The target, a two-component regulator propeller domain-containing protein from the Terrabacteria group (possibly one domain of it): GLPVGHVTKFFKDSQGFLWVGSDNGLARFDGSNVVHYLTGNKDSVQTNGSFIHNILEDKKNNLWIFTNKSLCYYQRSLNKIHF

The starting binder, a nanobody of 123 residues: QVQLVETGGGLVQAGGSLRLSCAASGSSYIILLIGWFRQAPGKEREFVATILLDDGRTYYADSVKGRFTISRDNGKNMVYLQMHSLKPEDTAIYYCAAYARSLFNPDTVTQYWGQGTQVTVSS

The site lies mainly on strands, where the target exposes a hydrophobic patch of Trp64, Phe66, Leu71 and Tyr73. Beside it runs a charged stretch, target Glu57 to Lys60. All three of the nanobody's binding loops, the CDRs, meet this surface, as does part of its framework.

Numbering is sequential along each chain, with no antibody scheme. Every edit is to the binder, and each trial starts from the incumbent, the best design so far. All structures and binding outcomes here are computed predictions, and none has been measured.

## Trial 1

Suppose we swap in D54Y, Y59A, Y99H and D107K. Is that an upgrade for binding? No, a predicted downgrade.

In the incumbent, binder Tyr59 rests against target His53, Asn54 and Phe66, and binder Tyr99 against target Trp64 and Leu71. Alanine and histidine offer less hydrophobic surface, which may matter, but the variant has no reliable placement from which to read new contacts.

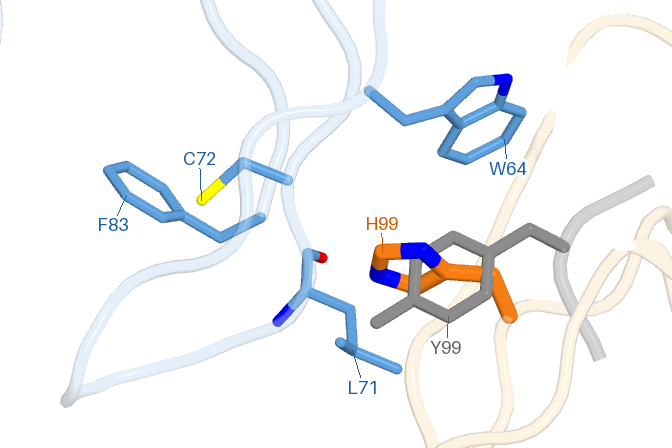
Y99H, with the old side chain in gray, the new one in orange, and target Trp64, Leu71, Cys72 and Phe83 in blue. Dashes in these pictures mark polar contacts in a single prediction; the text counts only contacts that most of the models share.

## Trial 2

Do L33Y, D54Y, Y59N and V109I leave binding better or worse? Worse, by prediction.

Binder position 59 again gives up its ring beside target Phe66, while a bulkier tyrosine replaces the leucine touching target Trp64 and Leu71. Lost packing or crowding could be responsible, though the modelled complex is too uncertain to say.

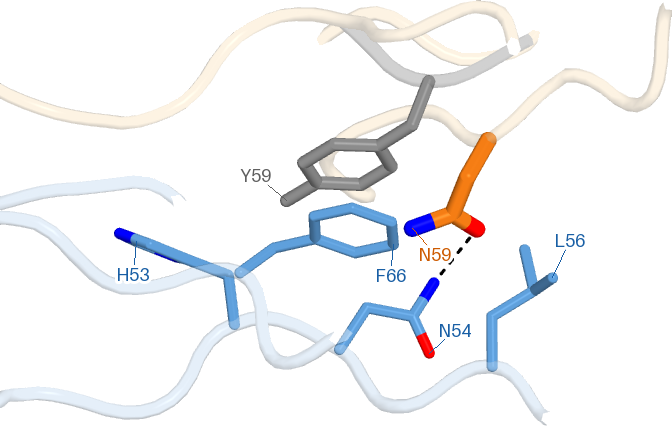
Y59N with target His53, Asn54, Leu56 and Phe66.

## Trial 3

Is the variant with D54E and Q111E an improvement? No, it is a predicted step backward.

Binder Asp54 hydrogen-bonds to the backbone of target Lys59, despite the like charge of target Asp58 nearby, and binder Gln111 only grazes target Phe83. The variant cannot be placed with confidence, so contacts do not explain the decline.

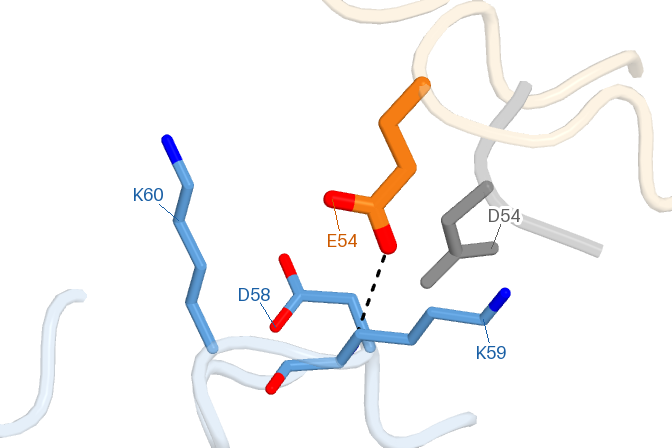
D54E with target Asp58, Lys59 and Lys60.

## Trial 4

Which word fits binding after D54E, G56D, Y99K and D107N: stronger or weaker? Stronger, by a large predicted margin, and this becomes the incumbent.

Binder Lys99 keeps the tyrosine's contact with target Trp64 and Leu71, reaches His82, and hydrogen-bonds to target Ser70 and the backbones of Leu71 and Phe83. Lysine can do both jobs because its charged tip sits on a long hydrocarbon stem.

Binder Asn107 bonds to target Gln75, as the aspartate does through its backbone, and adds contact with target Leu78. Binder Glu54 keeps its predecessor's contacts, and binder Asp56, like the glycine, has no steady partner. The whole nanobody also shifts, bringing its Leu33 onto target Phe66 and its Phe37 onto target Lys69 and Leu71. No single edit can claim the gain.

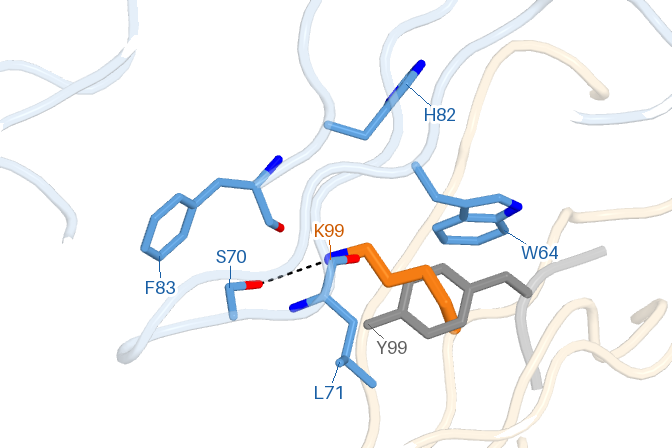
Y99K with target Trp64, Ser70, Leu71, His82 and Phe83.

## Trial 5

Can you tell me whether L33F with Q111H improves on the incumbent? No, predicted binding declines.

Binder Phe33 touches target Trp64, Phe66 and Leu71 just as leucine does, so its bulk finds no new partner. Binder His111 stays against target Ser70 and Leu71 but lacks glutamine's hydrogen bonds to them, and binder Lys99 leaves target Trp64. Either edit could be the cause.

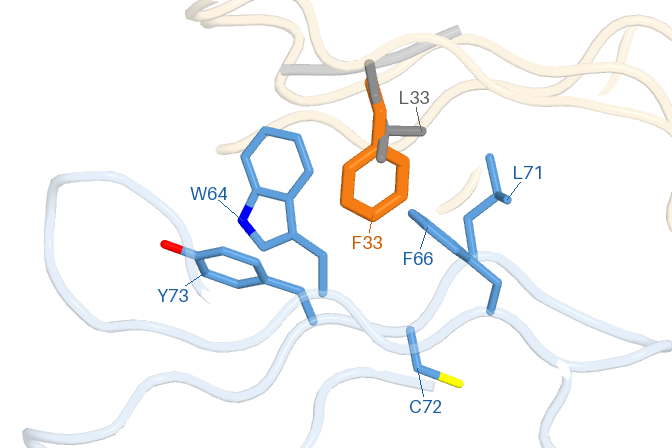
L33F with target Trp64, Phe66, Leu71, Cys72 and Tyr73.

## Trial 6

Suppose we bring in L32F and D55G. Would that be an upgrade? No, a large predicted downgrade.

Binder position 32 meets target Trp64 either way, and the departing aspartate only brushes target Lys59. Its neighbour, binder Glu54, however, trades its hold on target Lys59 for a salt bridge with Lys60. Perhaps the flexible glycine lets CDR2 rearrange, though the larger ring may also contribute.

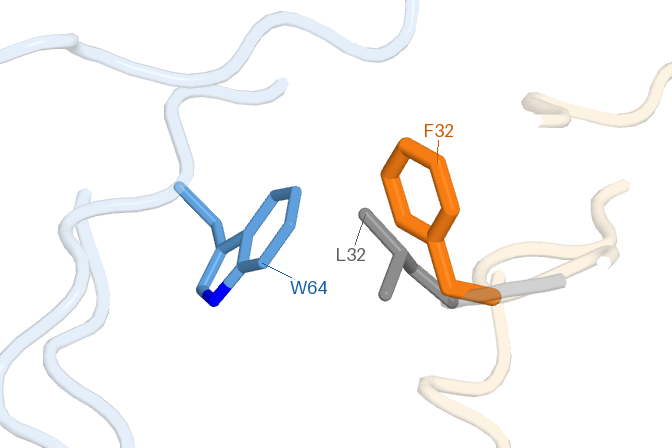
L32F with target Trp64.

## Trial 7

Do L52K and N107D leave binding better or worse? Worse, as computed.

Binder Leu52 lies on target Leu56 and Trp64, whereas lysine finds no lasting contact, plausibly because a charge suits this greasy spot poorly. Binder Asp107 keeps the bond to target Gln75 but loses Leu78. Binder Glu54 exchanges its backbone bond to target Lys59 for a salt bridge.

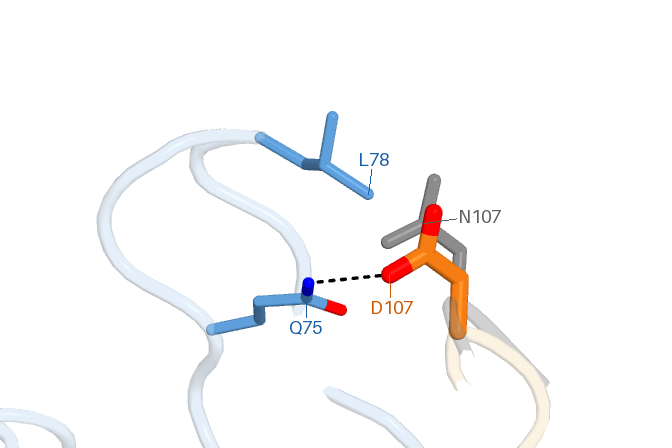
N107D with target Gln75 and Leu78.

## Trial 8

Is the variant with Y59F and V109Y an improvement? Yes, a predicted improvement, and both edits carry forward.

Binder Phe59 keeps a ring on target Leu56 and Phe66, while contact with Asn54 drops away in this structure. Binder Tyr109 meets target Tyr73 and His82, as valine does, but with a broad aromatic face. Better packing on existing partners is a reasonable guess for either edit.

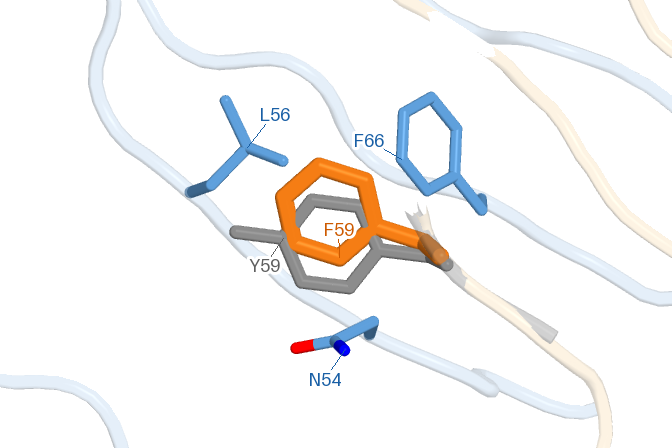
Y59F with target Asn54, Leu56 and Phe66.

## Trial 9

Which word fits Y109F: stronger or weaker? Neither; predicted binding is about equal, and the incumbent keeps its tyrosine.

Both rings lie against target Tyr73 and His82. Since the hydroxyl is the only difference, it appears to contribute little.

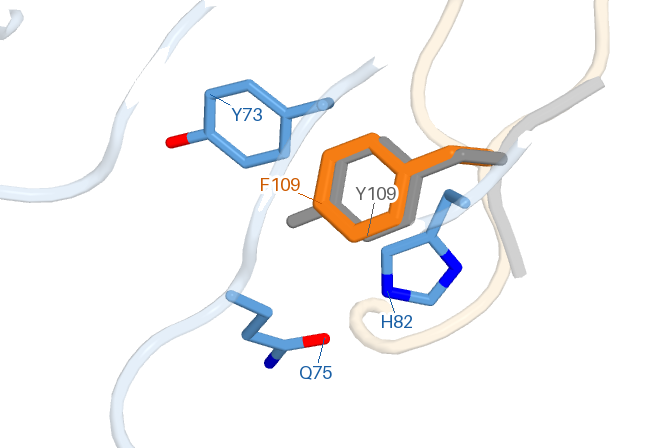
Y109F with target Tyr73, Gln75 and His82.

## Trial 10

Compared with the incumbent, does binding improve with L33V, L52V, R57E and N107M? No, it is predicted to decline.

Shortened to valine, binder position 52 withdraws from target Leu56 and Trp64 and only grazes Phe66, which binder Val33 also leaves. Binder position 57 loses its bond to the backbone of target Glu57, and binder Met107 gives up the bond to target Gln75 for contact with Leu78. These losses cannot be weighed separately.

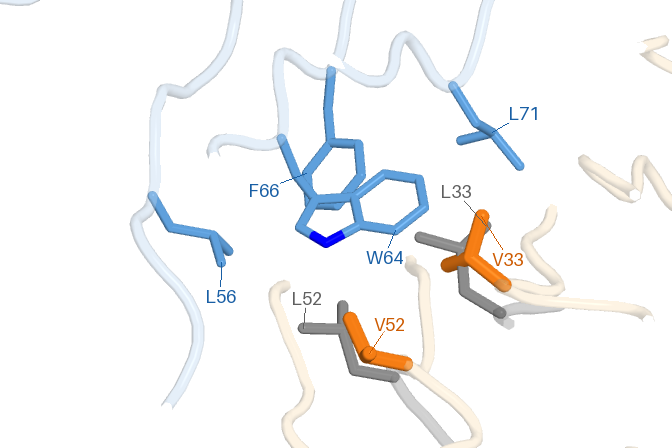
L33V and L52V with target Leu56, Trp64, Phe66 and Leu71.

## Trial 11

Suppose we swap in T50S, L52V, R57G and F59L. An upgrade? No, a steep predicted downgrade.

Every edit shrinks a side chain. Binder Ser50 and Leu59 still reach target Phe66, but the latter leaves target Leu56. Binder Val52 again loses leucine's packing, and glycine loses arginine's bond to the target Glu57 backbone. The patch is probably left poorly covered.

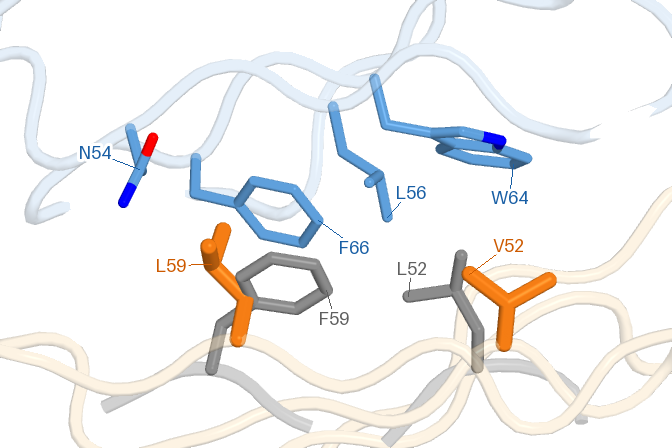
F59L and L52V with target Asn54, Leu56, Trp64 and Phe66.

## Trial 12

Do D55N and A97F leave binding better or worse? Far worse, in the prediction.

Binder Asp55 and Ala97 only skim target Lys59 and Leu71, respectively. A rigid ring may not fit at 97, or the aspartate may support its own loop. With no trustworthy structure for the variant, both ideas remain guesses.

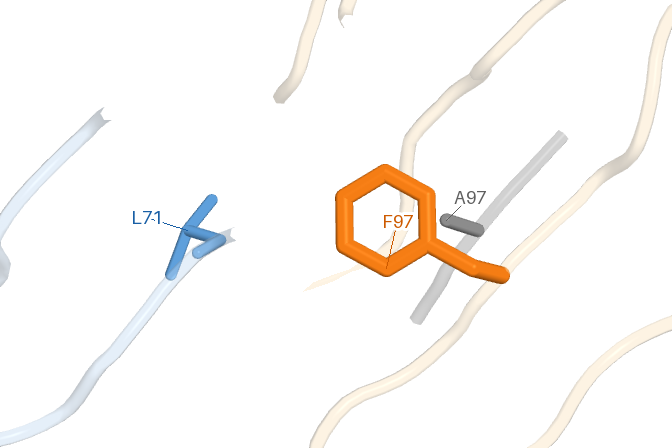
A97F with target Leu71.

## Trial 13

Is L33V alone an improvement? Yes, predicted binding improves, and this is the new incumbent.

Valine keeps leucine's contacts with target Trp64, Phe66 and Leu71, so the contacts offer no clear reason, though a compact side chain may fit more easily. The decline in trial 10 therefore probably comes from the other edits or their combination with this one.

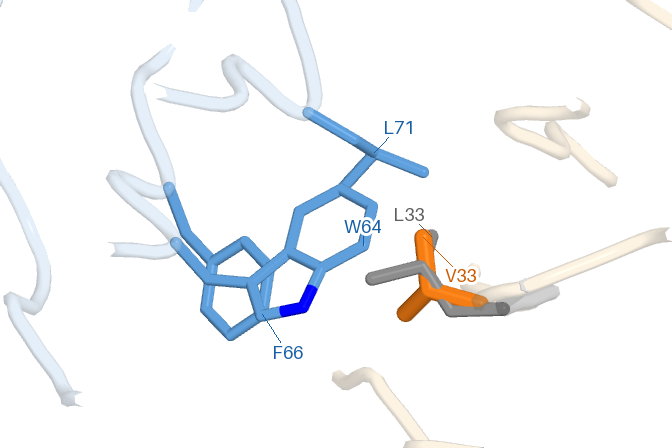
L33V with target Trp64, Phe66 and Leu71.

## Trial 14

Pick the word for A97Q with Q111R: stronger or weaker? Neither; computed binding is about equal, and the incumbent stays.

Binder Gln97 reaches further than alanine and takes over the packing and hydrogen bonds that binder Gln111 makes with target Ser70 and Leu71. The new arginine still bonds to target Ser70 and leans on Phe83. The work seems merely redistributed.

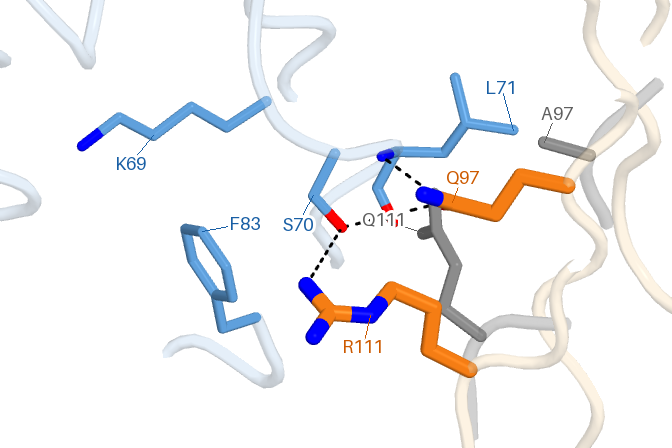
Q111R and A97Q with target Lys69, Ser70, Leu71 and Phe83.

## Trial 15

Can you tell me whether L32Y with E54A improves binding? No, modelled binding declines.

Binder Tyr32, like leucine, touches target Trp64. Alanine at binder position 54 removes the like charge near target Asp58, but also the packing and backbone bond at target Lys59. Those contacts may be worth more than the repulsion costs, although the tyrosine could share the blame.

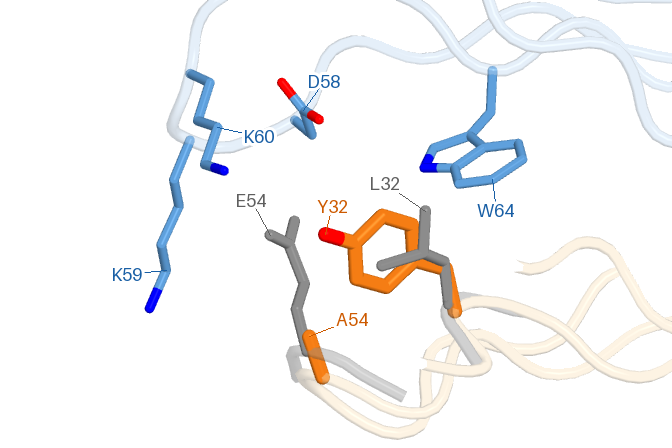
E54A and L32Y with target Asp58, Lys59, Lys60 and Trp64.

## Trial 16

Suppose we try L52I, E54K, D55E and K99F. Is that an upgrade? No, a large predicted downgrade.

Binder Phe99 extends the packing to target Tyr73, His82 and Phe83, but cannot make lysine's bond to the Phe83 backbone. Binder Ile52 loses target Leu56, binder Lys54 lets go of target Asp58 and Lys59, and binder Glu55 stays peripheral. The wider packing apparently fails to cover these losses.

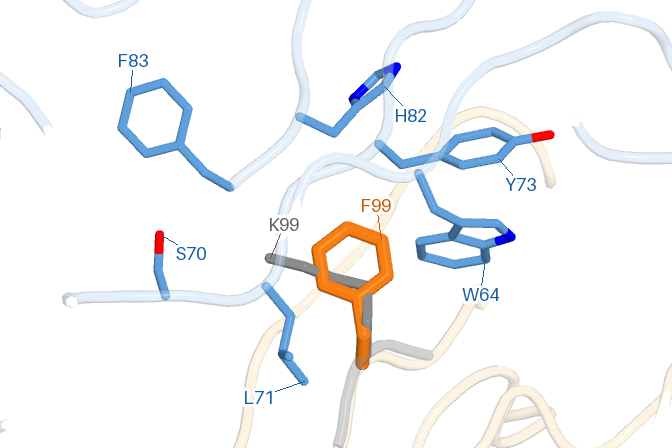
K99F with target Trp64, Ser70, Leu71, Tyr73, His82 and Phe83.

## Trial 17

Do L32F, V33L, D55S and F59W leave binding better or worse? Much worse, by prediction.

Binder positions 32, 33 and 55 keep their partners, while binder Trp59 loses target Asn54. The unedited binder Leu52 comes off target Leu56 and Trp64, which suggests that added bulk, or the missing aspartate, displaces CDR2.

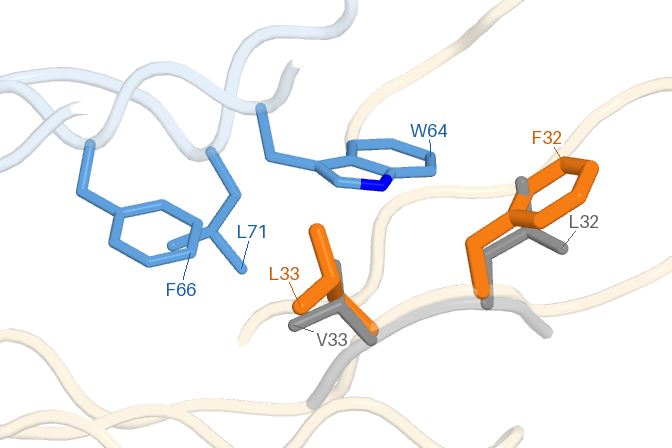
V33L and L32F with target Trp64, Phe66 and Leu71.

## Trial 18

Is the variant with L32P, L52F, D55N and Y109D an improvement? No, it is predicted to be a long step backward.

Binder Pro32 still meets target Trp64, but binder Phe52, Asn55 and Asp109 lose touch with target Leu56, Lys59 and His82, respectively. Binder Glu54 and Arg57 also lose their bonds to the target backbone, so the damage seems widely spread.

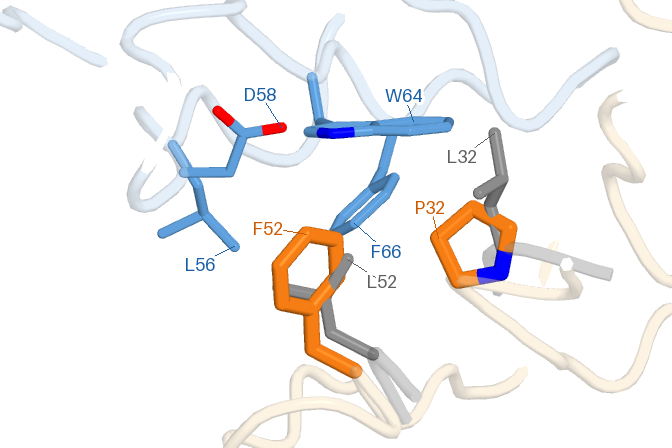
L52F and L32P with target Leu56, Asp58, Trp64 and Phe66.

## Trial 19

Which word fits Q111L: stronger or weaker? Neither; predicted binding is about equal, and glutamine stays.

Leucine keeps the packing against target Ser70 and Leu71 without the hydrogen bonds. Binder Lys99 picks up bonds to the backbones of target Leu71 and His82, which may compensate.

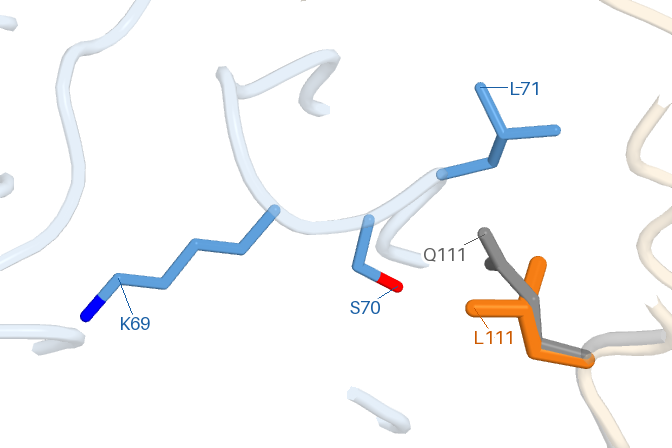
Q111L with target Lys69, Ser70 and Leu71.

## What this target wants

The best design is the incumbent from trial 13, carrying L33V, D54E, G56D, Y59F, Y99K, D107N and V109Y. Its interface is modelled with confidence, and it is predicted to bind far better than the start.

Its sequence: QVQLVETGGGLVQAGGSLRLSCAASGSSYIILVIGWFRQAPGKEREFVATILLEDDRTFYADSVKGRFTISRDNGKNMVYLQMHSLKPEDTAIYYCAAKARSLFNPNTYTQYWGQGTQVTVSS

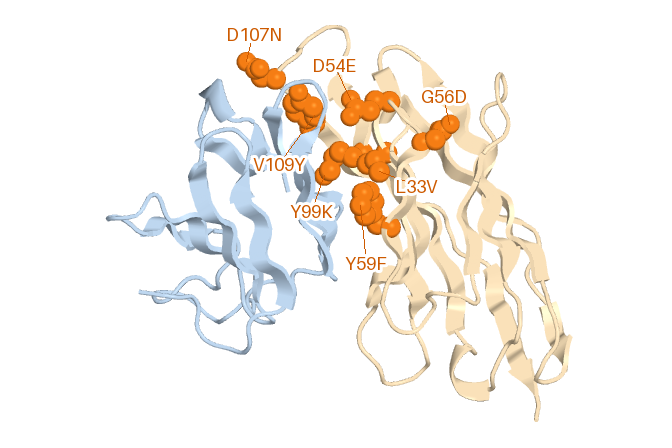
The whole final complex, with the target in pale blue, the binder in pale orange and the side chains that differ from the start as orange spheres.

The predictions favor closely fitted hydrophobic cover for target Leu56, Trp64, Phe66 and Leu71. On the binder, that means leucine at 32 and 52, compact valine at 33 and phenylalanine at 59, supported by framework Phe37 and Phe47. An aromatic ring at binder position 109, with or without a hydroxyl, suits target Tyr73 and His82.

Around that patch they favor hydrogen bonds: binder Glu54, Arg57 and Lys99 to the backbones of target Lys59, Glu57 and Phe83, respectively, and binder Asn107 to target Gln75. Binder position 111 accepts leucine as readily as glutamine. Only L33V is shown to help on its own, so most of these preferences are inferred from grouped edits.

The predictions go against designs that put rings at binder positions 32 or 33, replace its Leu52 or Asp55, or give up CDR2's bonds to the target backbone.